Mutating a nanobody against a MoaD/ThiS family protein

The starting design was a nanobody that rested its CDR2 and CDR3 loops against a MoaD/ThiS family protein from an unclassified Halalkaliarchaeum. All structures and binding effects described here were computed, and none was measured.

Target: MPVEIRLYGRLRDAAGVKSVTRTPPEGTTVSTLLESLGKEYPELAEQLFDDDGTVRNRVIVRKNRTTLDALSVPVDDGDRIAVATQVVGGGHTPPGTGFDQ

Starting nanobody: QVQLQESGGGLVQAGGSLTLSCAVSGLTISTYAMGWFRQAPGKEREFVAAIGGAGLLAYYTDSVKGRFTISRDNAKNTVFLQMNSLKPEDTAVYYCAARQWPGVIRRGSREGYSYWGQGTQVTVSS

This is the structural model for those sequences.
Amino acid sequence: MPVEIRLYGRLRDAAGVKSVTRTPPEGTTVSTLLESLGKEYPELAEQLFDDDGTVRNRVIVRKNRTTLDALSVPVDDGDRIAVATQVVGGGHTPPGTGFDQ
Amino acid sequence: QVQLQESGGGLVQAGGSLTLSCAVSGLTISTYAMGWFRQAPGKEREFVAAIGGAGLLAYYTDSVKGRFTISRDNAKNTVFLQMNSLKPEDTAVYYCAARQWPGVIRRGSREGYSYWGQGTQVTVSS
């Protein structure tokens, strides 16, 4: 089964699409999947990555509704990957998830 | 037992070219962003270039854009830095480093690079 990647908020705006579907090679991780999307959608890459190639602090990735602590995890057939940006609070409230649109 | 071993450094005249290699053992680099840093005498170690795990996106400090090219061969577990149009100010020890792709990485920081090589000397004479 293919993998669905859903984009939210400014990431959706930067890519110009709500979602994409891919059939990535075996051994693909979430991080390499995001890299390939950034190559395909340069304005999305600017929102995802800093100018030294690191993932921006406010990018949140969920795999099958589980928020990922690291992006080097494998992508499996039929996975749903959601990508958003969050607002990192000053300690008064939990950070927003960015998936609320 | 993770080792990053740089090679290809040496003495070269201004305007010349060198290719640095970084062979990695004990770690499969395909899940890691890889970077090159350099340290000139009396200066802080500075970012030069980085490349994503799939080799699709590359990043460069401004002073080397258009002259240096980072690349990787994941099958050989090796990273390269092609350095063209070398200038005396490129003289430095060059370090290879590996960074995991985590969710939180501060921009411009050397934090998050978990593994480092021993360095290779590049000397550019005028």

Residues are numbered sequentially along each chain, without an antibody scheme. The CDR2 backbone from G53 to L57 hydrogen-bonded to E35 on a target helix, while the binder's Y59 and framework F47 lay against an acidic target loop around D52. In CDR3, R99 met target T54, and W101 packed on target S31, L34, F49, V55 and L71.

1. The first candidate changed A to L at position 54, where the alanine packed on target T32 and hydrogen-bonded through its backbone to E35. Once this mutation was made, the predicted interaction was greatly strengthened. Leucine kept those contacts and also packed on E35, probably covering more of the helix, while the binder's W101 gained contact with target G53. This became the best design so far.

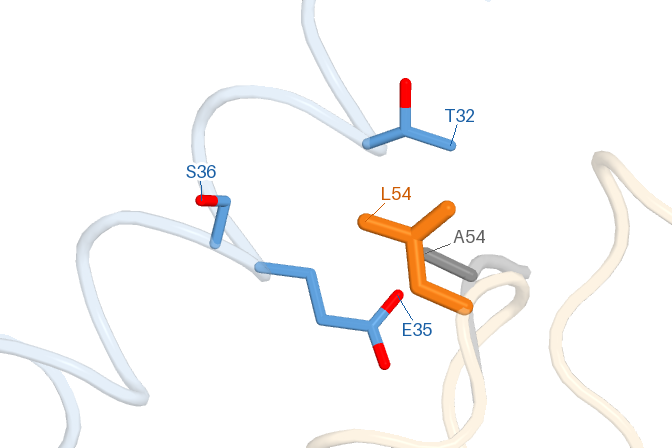
Close-up of A to L at position 54, with the old side chain gray, the new one orange and target T32, E35 and S36 blue. Here and below, any dashes link polar atoms that lie close in one sampled model; the description keeps to bonds found in a majority of the models.

2. This candidate combined L to H at position 54, L to Q at 56, W to D at 101 and P to M at 102. The leucines had packed around target E35, the tryptophan on F49 and its neighbours, and the proline on L71. Against the best design so far, the mutations were predicted to leave a far poorer binder. No reliable pose emerged, possibly because several nonpolar contacts turned polar together.

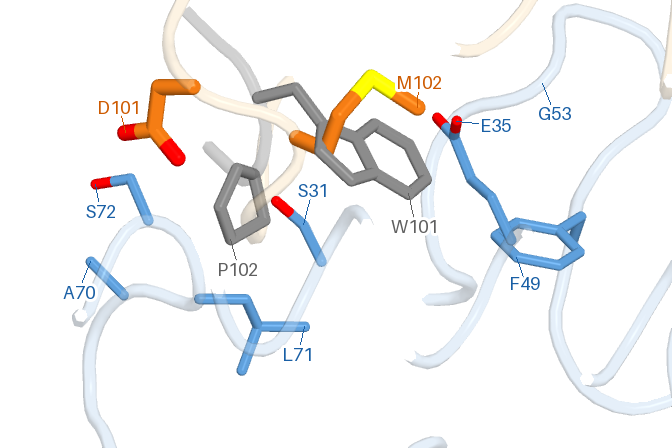
W to D at position 101 and P to M at 102, with target S31, F49 and L71.

3. G to V at position 103 replaced a glycine that grazed target D69 and A70. The variant, set against the best design so far, was a weaker binder in the prediction. Valine only brushed D69, and the contacts did not explain the loss.

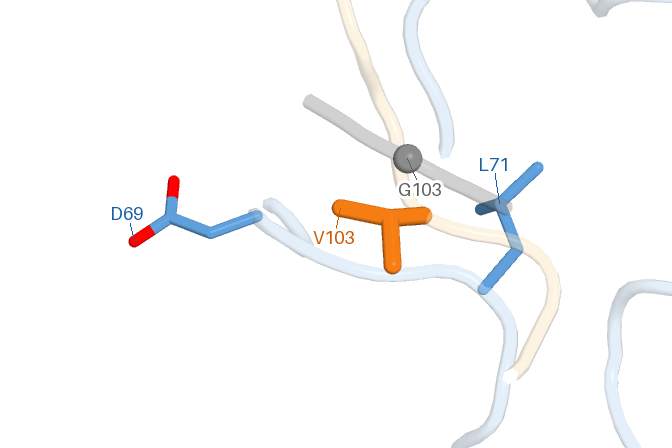
G to V at position 103, with target D69 and L71.

4. The mutations were L to M at position 54, L to I at 57, I to G at 105 and Y to R at 113. The leucines had packed along the target helix, I105 had skimmed the target near L68, and Y113 had no stable contact. Once they were made, the modelled interaction was severely undermined. The complex could not be placed with confidence, and no single mutation could be blamed.

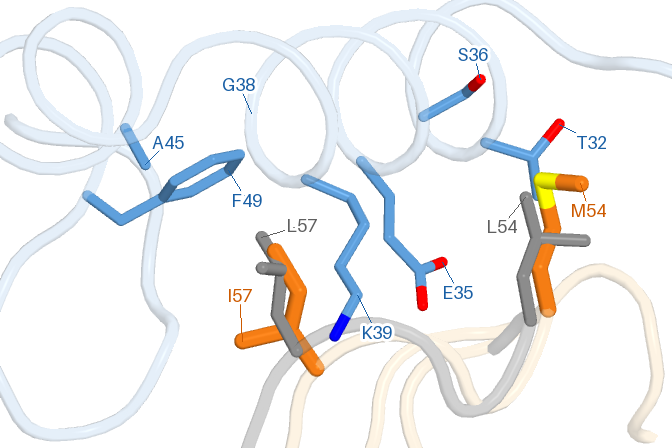
L to I at position 57 and L to M at 54, with target T32, E35 and F49.

5. L to R at position 57 came with R to Q at 99. The leucine had packed on target E35, G38, K39 and F49, and the arginine on T54. The pair was predicted to leave a much poorer binder than the best design so far. The pose was uncertain, though arginine may have suited a site between K39 and F49 badly.

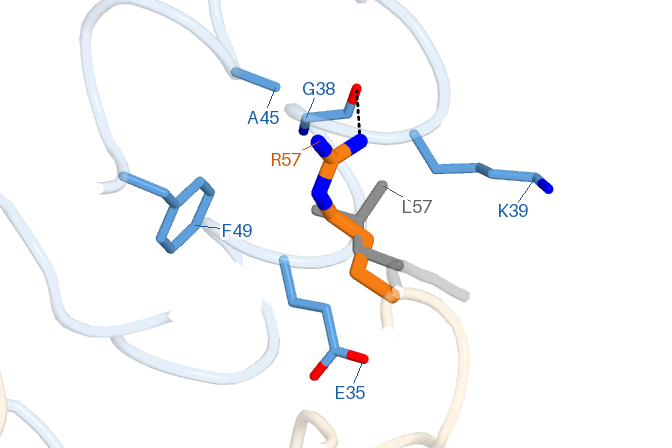
L to R at position 57, with target E35, G38, K39 and F49.

6. This candidate changed G to D at position 52, Y to H at 59, G to D at 103 and R to Q at 106. The tyrosine had packed on target F49 and D51 to G53, and the others had lightly touched E35, D69 and N57, respectively. The variant was computed to be a far weaker binder than the best design so far. It had no dependable pose, perhaps because the new aspartates faced acidic target residues.

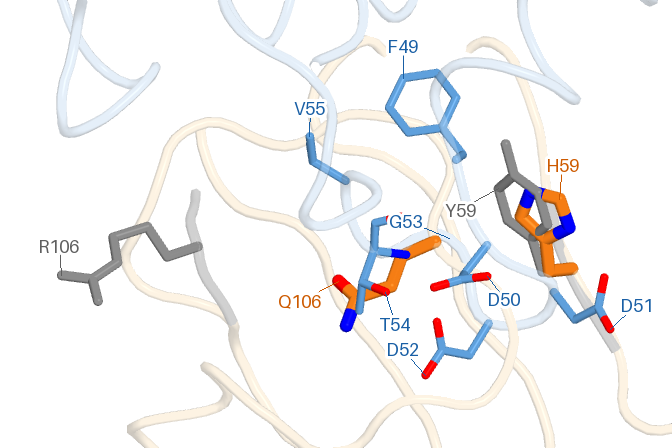
Y to H at position 59 and R to Q at 106, laid onto the earlier design's pose, with target F49, D51 and D52.

7. The mutations were G to L at position 52, G to V at 103, V to G at 104 and I to T at 105. G52 had grazed target E35, and the others had lain loosely near target D69. Once they were made, the predicted interaction was strengthened, and all were carried forward. L52 packed on target E35, F49 and G53, the last of which W101 gave up. V103 only brushed target A70, and G104 and T105 made no lasting contact. Space filled by leucine was a plausible, though not isolated, cause.

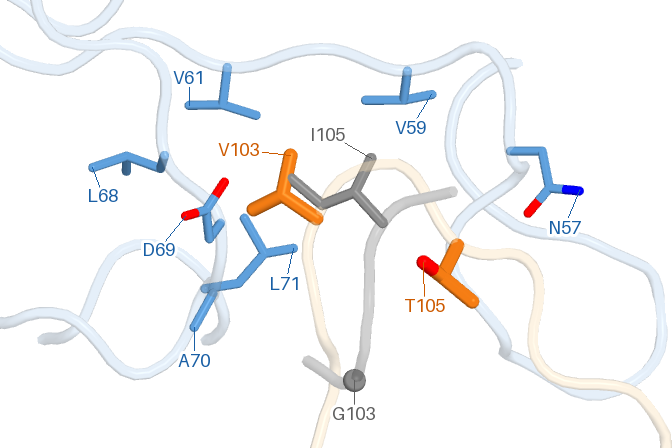
I to T at position 105 and G to V at 103, with target N57, D69 and A70.

8. W to P at position 101 removed a ring that packed on target S31, F49, V55 and L71, from a residue whose backbone bonded to that of L71. Against the best design so far, it was predicted to leave a better binder, and it was kept. The pose shifted, and the proline's backbone hydrogen-bonded to target S72. The binder's T31 now packed on target T32, and its R110 bonded to the backbone of target V59. The smaller, rigid residue may have let the nanobody settle differently.

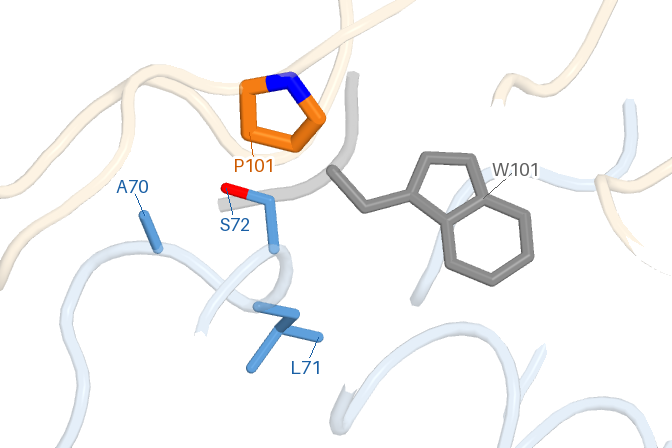
W to P at position 101, the old binder laid onto the new pose, with target A70, L71 and S72.

9. This candidate combined L to Y at position 54, L to T at 56, T to I at 105 and R to F at 106. Both leucines had packed on target E35 and S36, T105 had grazed D69, and the R106 backbone had bonded to D69. Set against the best design so far, the variant was a much weaker predicted binder. No trustworthy pose was found, and a spoiled fit along the helix was one possible cause.

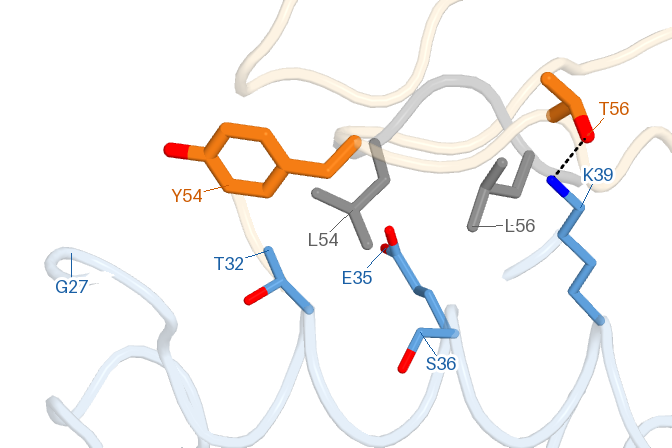
L to Y at position 54 and L to T at 56, with target T32, E35, S36 and K39.

10. G to P at position 53 came with P to T at 102. The glycine's backbone had bonded to target E35, and the proline had brushed A70 and S72. Once both were made, the modelled interaction was strengthened, giving a new best design so far. Proline, which lacks an amide hydrogen, lost the E35 bond, and both new residues touched the target only lightly. The pose shifted again: P101 packed on target S31 and paired backbones with L71, while T31 traded target T32 for a backbone bond to S72. The binder's R99 and R110 lost their bonds to the target backbone. The gain probably came from this reseating.

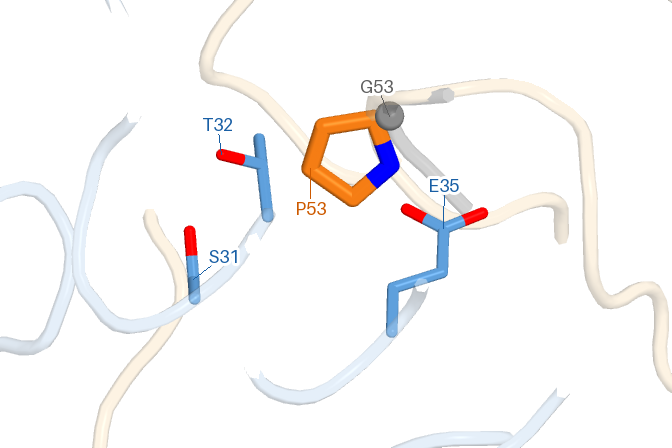
G to P at position 53, with target S31, T32 and E35.

11. Y to R at position 59 replaced the ring lying on target F49, D51, D52 and G53. It was predicted to leave a poorer binder than the best design so far. Arginine formed a salt bridge with target E46 and still packed on D51 and D52, but this apparently did not repay the lost packing on F49 and G53.

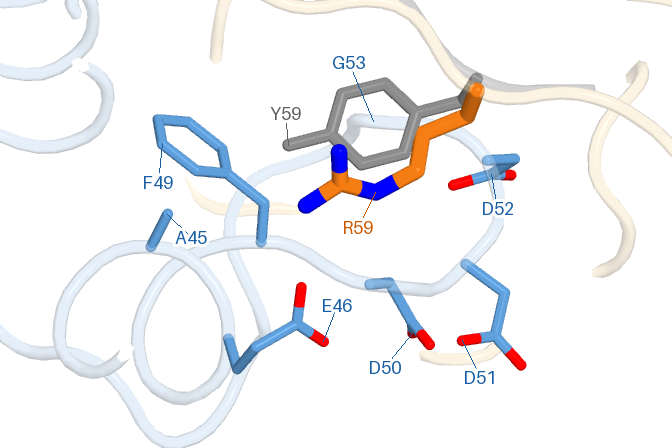
Y to R at position 59, with target E46, F49, D51 and D52.

12. The mutations were P to K at position 53, G to H at 55, Y to Q at 59 and G to Y at 108. P53 had grazed the target helix, G55 had bonded to E35, Y59 had covered the acidic loop, and G108 had no regular contact. The variant was expected to be a far weaker binder than the best design so far. Its pose was unresolved, and losing the tyrosine may have contributed.

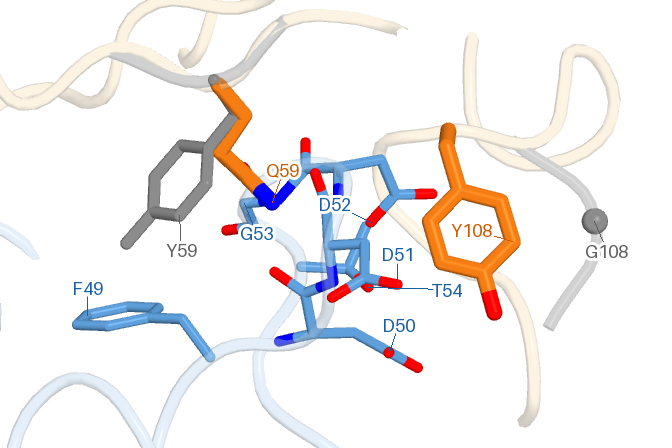
Y to Q at position 59 and G to Y at 108, laid onto the earlier design's pose, with target F49, D51 and D52.

13. This candidate changed G to K at position 55, Y to N at 59, P to I at 101 and G to R at 108. The first three had engaged target E35, the acidic loop, and S31 and L71, respectively, while G108 stood clear. Once they were made, the predicted interaction was badly undermined. No convincing pose remained, perhaps because replacing glycine and proline altered the shapes of both binder loops.

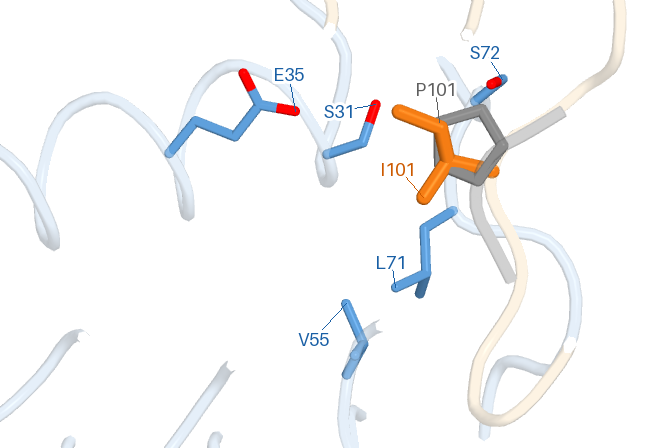
P to I at position 101, with target S31, L71 and S72.

14. The mutations were G to S at position 55, L to F at 57, Q to N at 100 and P to K at 101. G55 and L57 had bonded to target E35, Q100 had brushed S72, and P101 had met S31 and L71. Together they were predicted to leave a much poorer binder than the best design so far. Without a reliable pose, the cause stayed open.

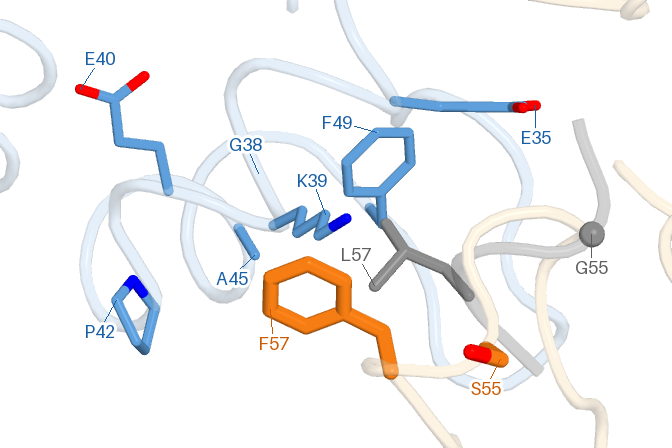
L to F at position 57 and G to S at 55, with target E35, K39 and F49.

15. This candidate combined P to W at position 101, T to P at 102, V to L at 103 and G to V at 104. P101, V103 and G104 had paired backbones with target L71, D69 and V55, respectively; V103 also packed on V55 and L71, which T102 grazed. Set against the best design so far, the variant was a weaker binder in the model. W101 packed on target S31, F49 and V55 and bonded to G53 and S72, and P102 packed too, but L103 and V104 had little or no contact. The lost backbone pairing probably outweighed these gains, and the binder's T31, Y59 and S109 also lost contacts.

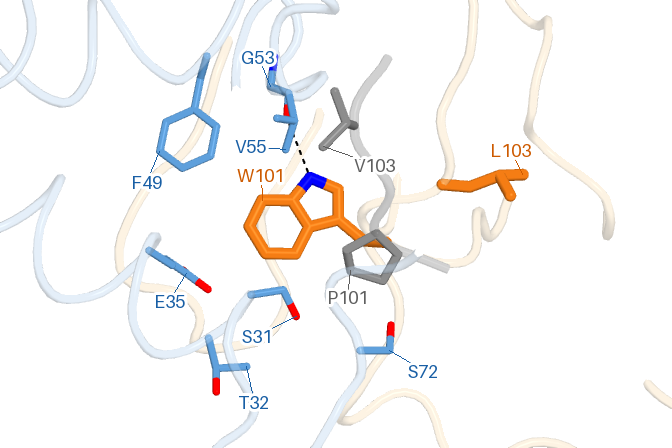
P to W at position 101 and V to L at 103, with target S31, F49 and V55.

16. Y to E at position 59 replaced the tyrosine packed on target F49 and D51 to G53. Once it was made, the computed interaction was sharply undermined. Glutamate packed only on D51, close to its like charge, so repulsion probably compounded the loss of the ring.

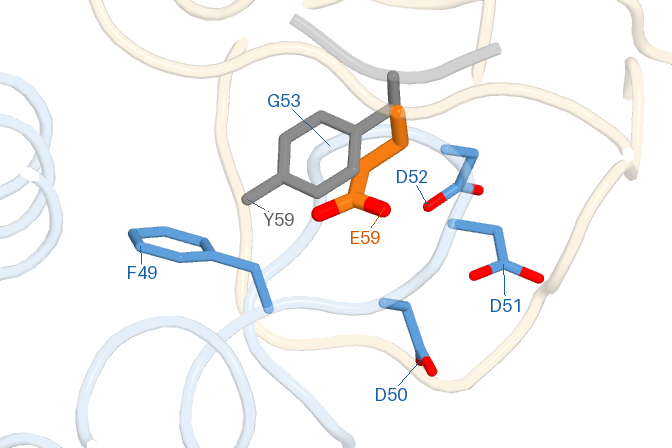
Y to E at position 59, with target F49, D51 and D52.

17. T to R at position 31 came with L to A at 57. The threonine's backbone had bonded to target S72, and the leucine had packed on E35, G38, K39 and F49. The pair was predicted to leave a far poorer binder than the best design so far. The pose was uncertain, although alanine was probably too short to fill the leucine's site.

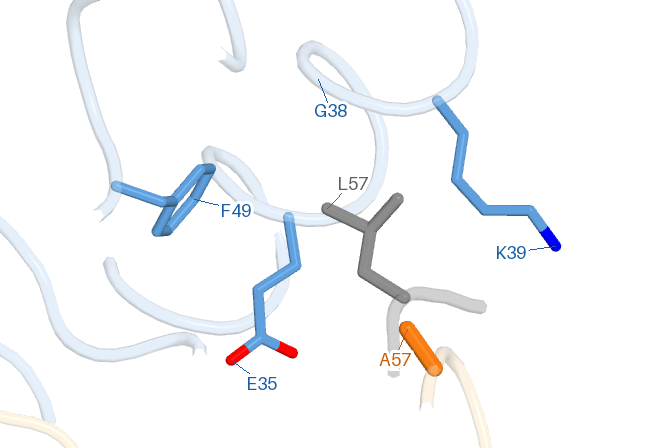
L to A at position 57, with target E35, G38, K39 and F49.

18. The mutations were L to I at position 54, G to M at 55, L to E at 57 and T to L at 105. The first three had bonded to target E35 through their backbones, and T105 had grazed N57. Set against the best design so far, the variant was a much weaker predicted binder. It gave no dependable pose, and a glutamate beside target E35 may have contributed.

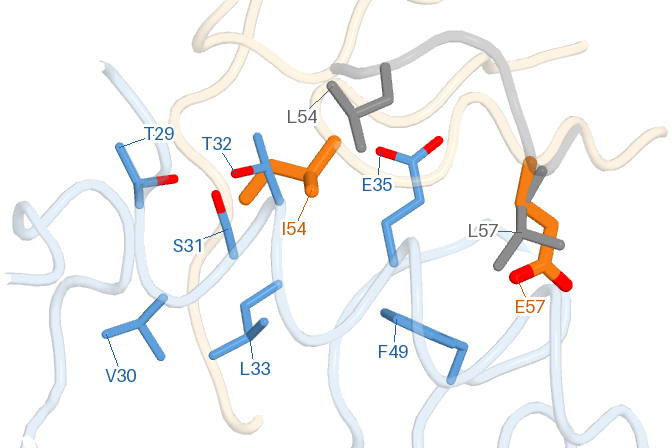
L to E at position 57 and L to I at 54, laid onto the earlier design's pose, with target T32, E35 and F49.

Candidate 10, which carried forward the mutations of candidates 1, 7 and 8, was the best overall. It had a confidently modelled interface and was predicted to bind far better than the starting design.

Final nanobody: QVQLQESGGGLVQAGGSLTLSCAVSGLTISTYAMGWFRQAPGKEREFVAAILPLGLLAYYTDSVKGRFTISRDNAKNTVFLQMNSLKPEDTAVYYCAARQPTVGTRRGSREGYSYWGQGTQVTVSS

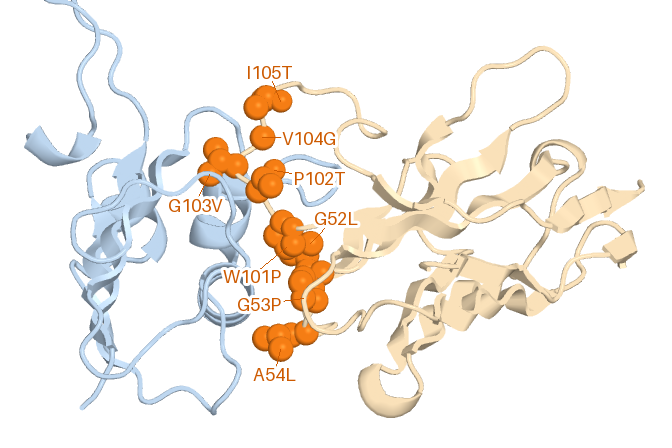
The final complex, with the target pale blue, the binder pale orange and the side chains that differ from the start as orange spheres.

The predictions favored a binder that surrounded target E35 with backbone hydrogen bonds from positions 54 to 57 and covered the helix and nearby F49 with leucines at 52, 54, 56 and 57. Of these leucines, only L54 was tested alone. Every candidate that replaced G55 or L57 fared much worse, though always with other mutations present. At position 59, tyrosine lying across target F49 and the acidic loop was preferred to either charge.

In CDR3, the predictions favored compact residues, P101, V103 and G104, whose backbones paired with target L71, D69 and V55. This depended on context, since V103 alone had been unfavorable. They argued against acidic side chains near the target's carboxylates, bulk at the expense of backbone pairing, and trading broad packing for a salt bridge.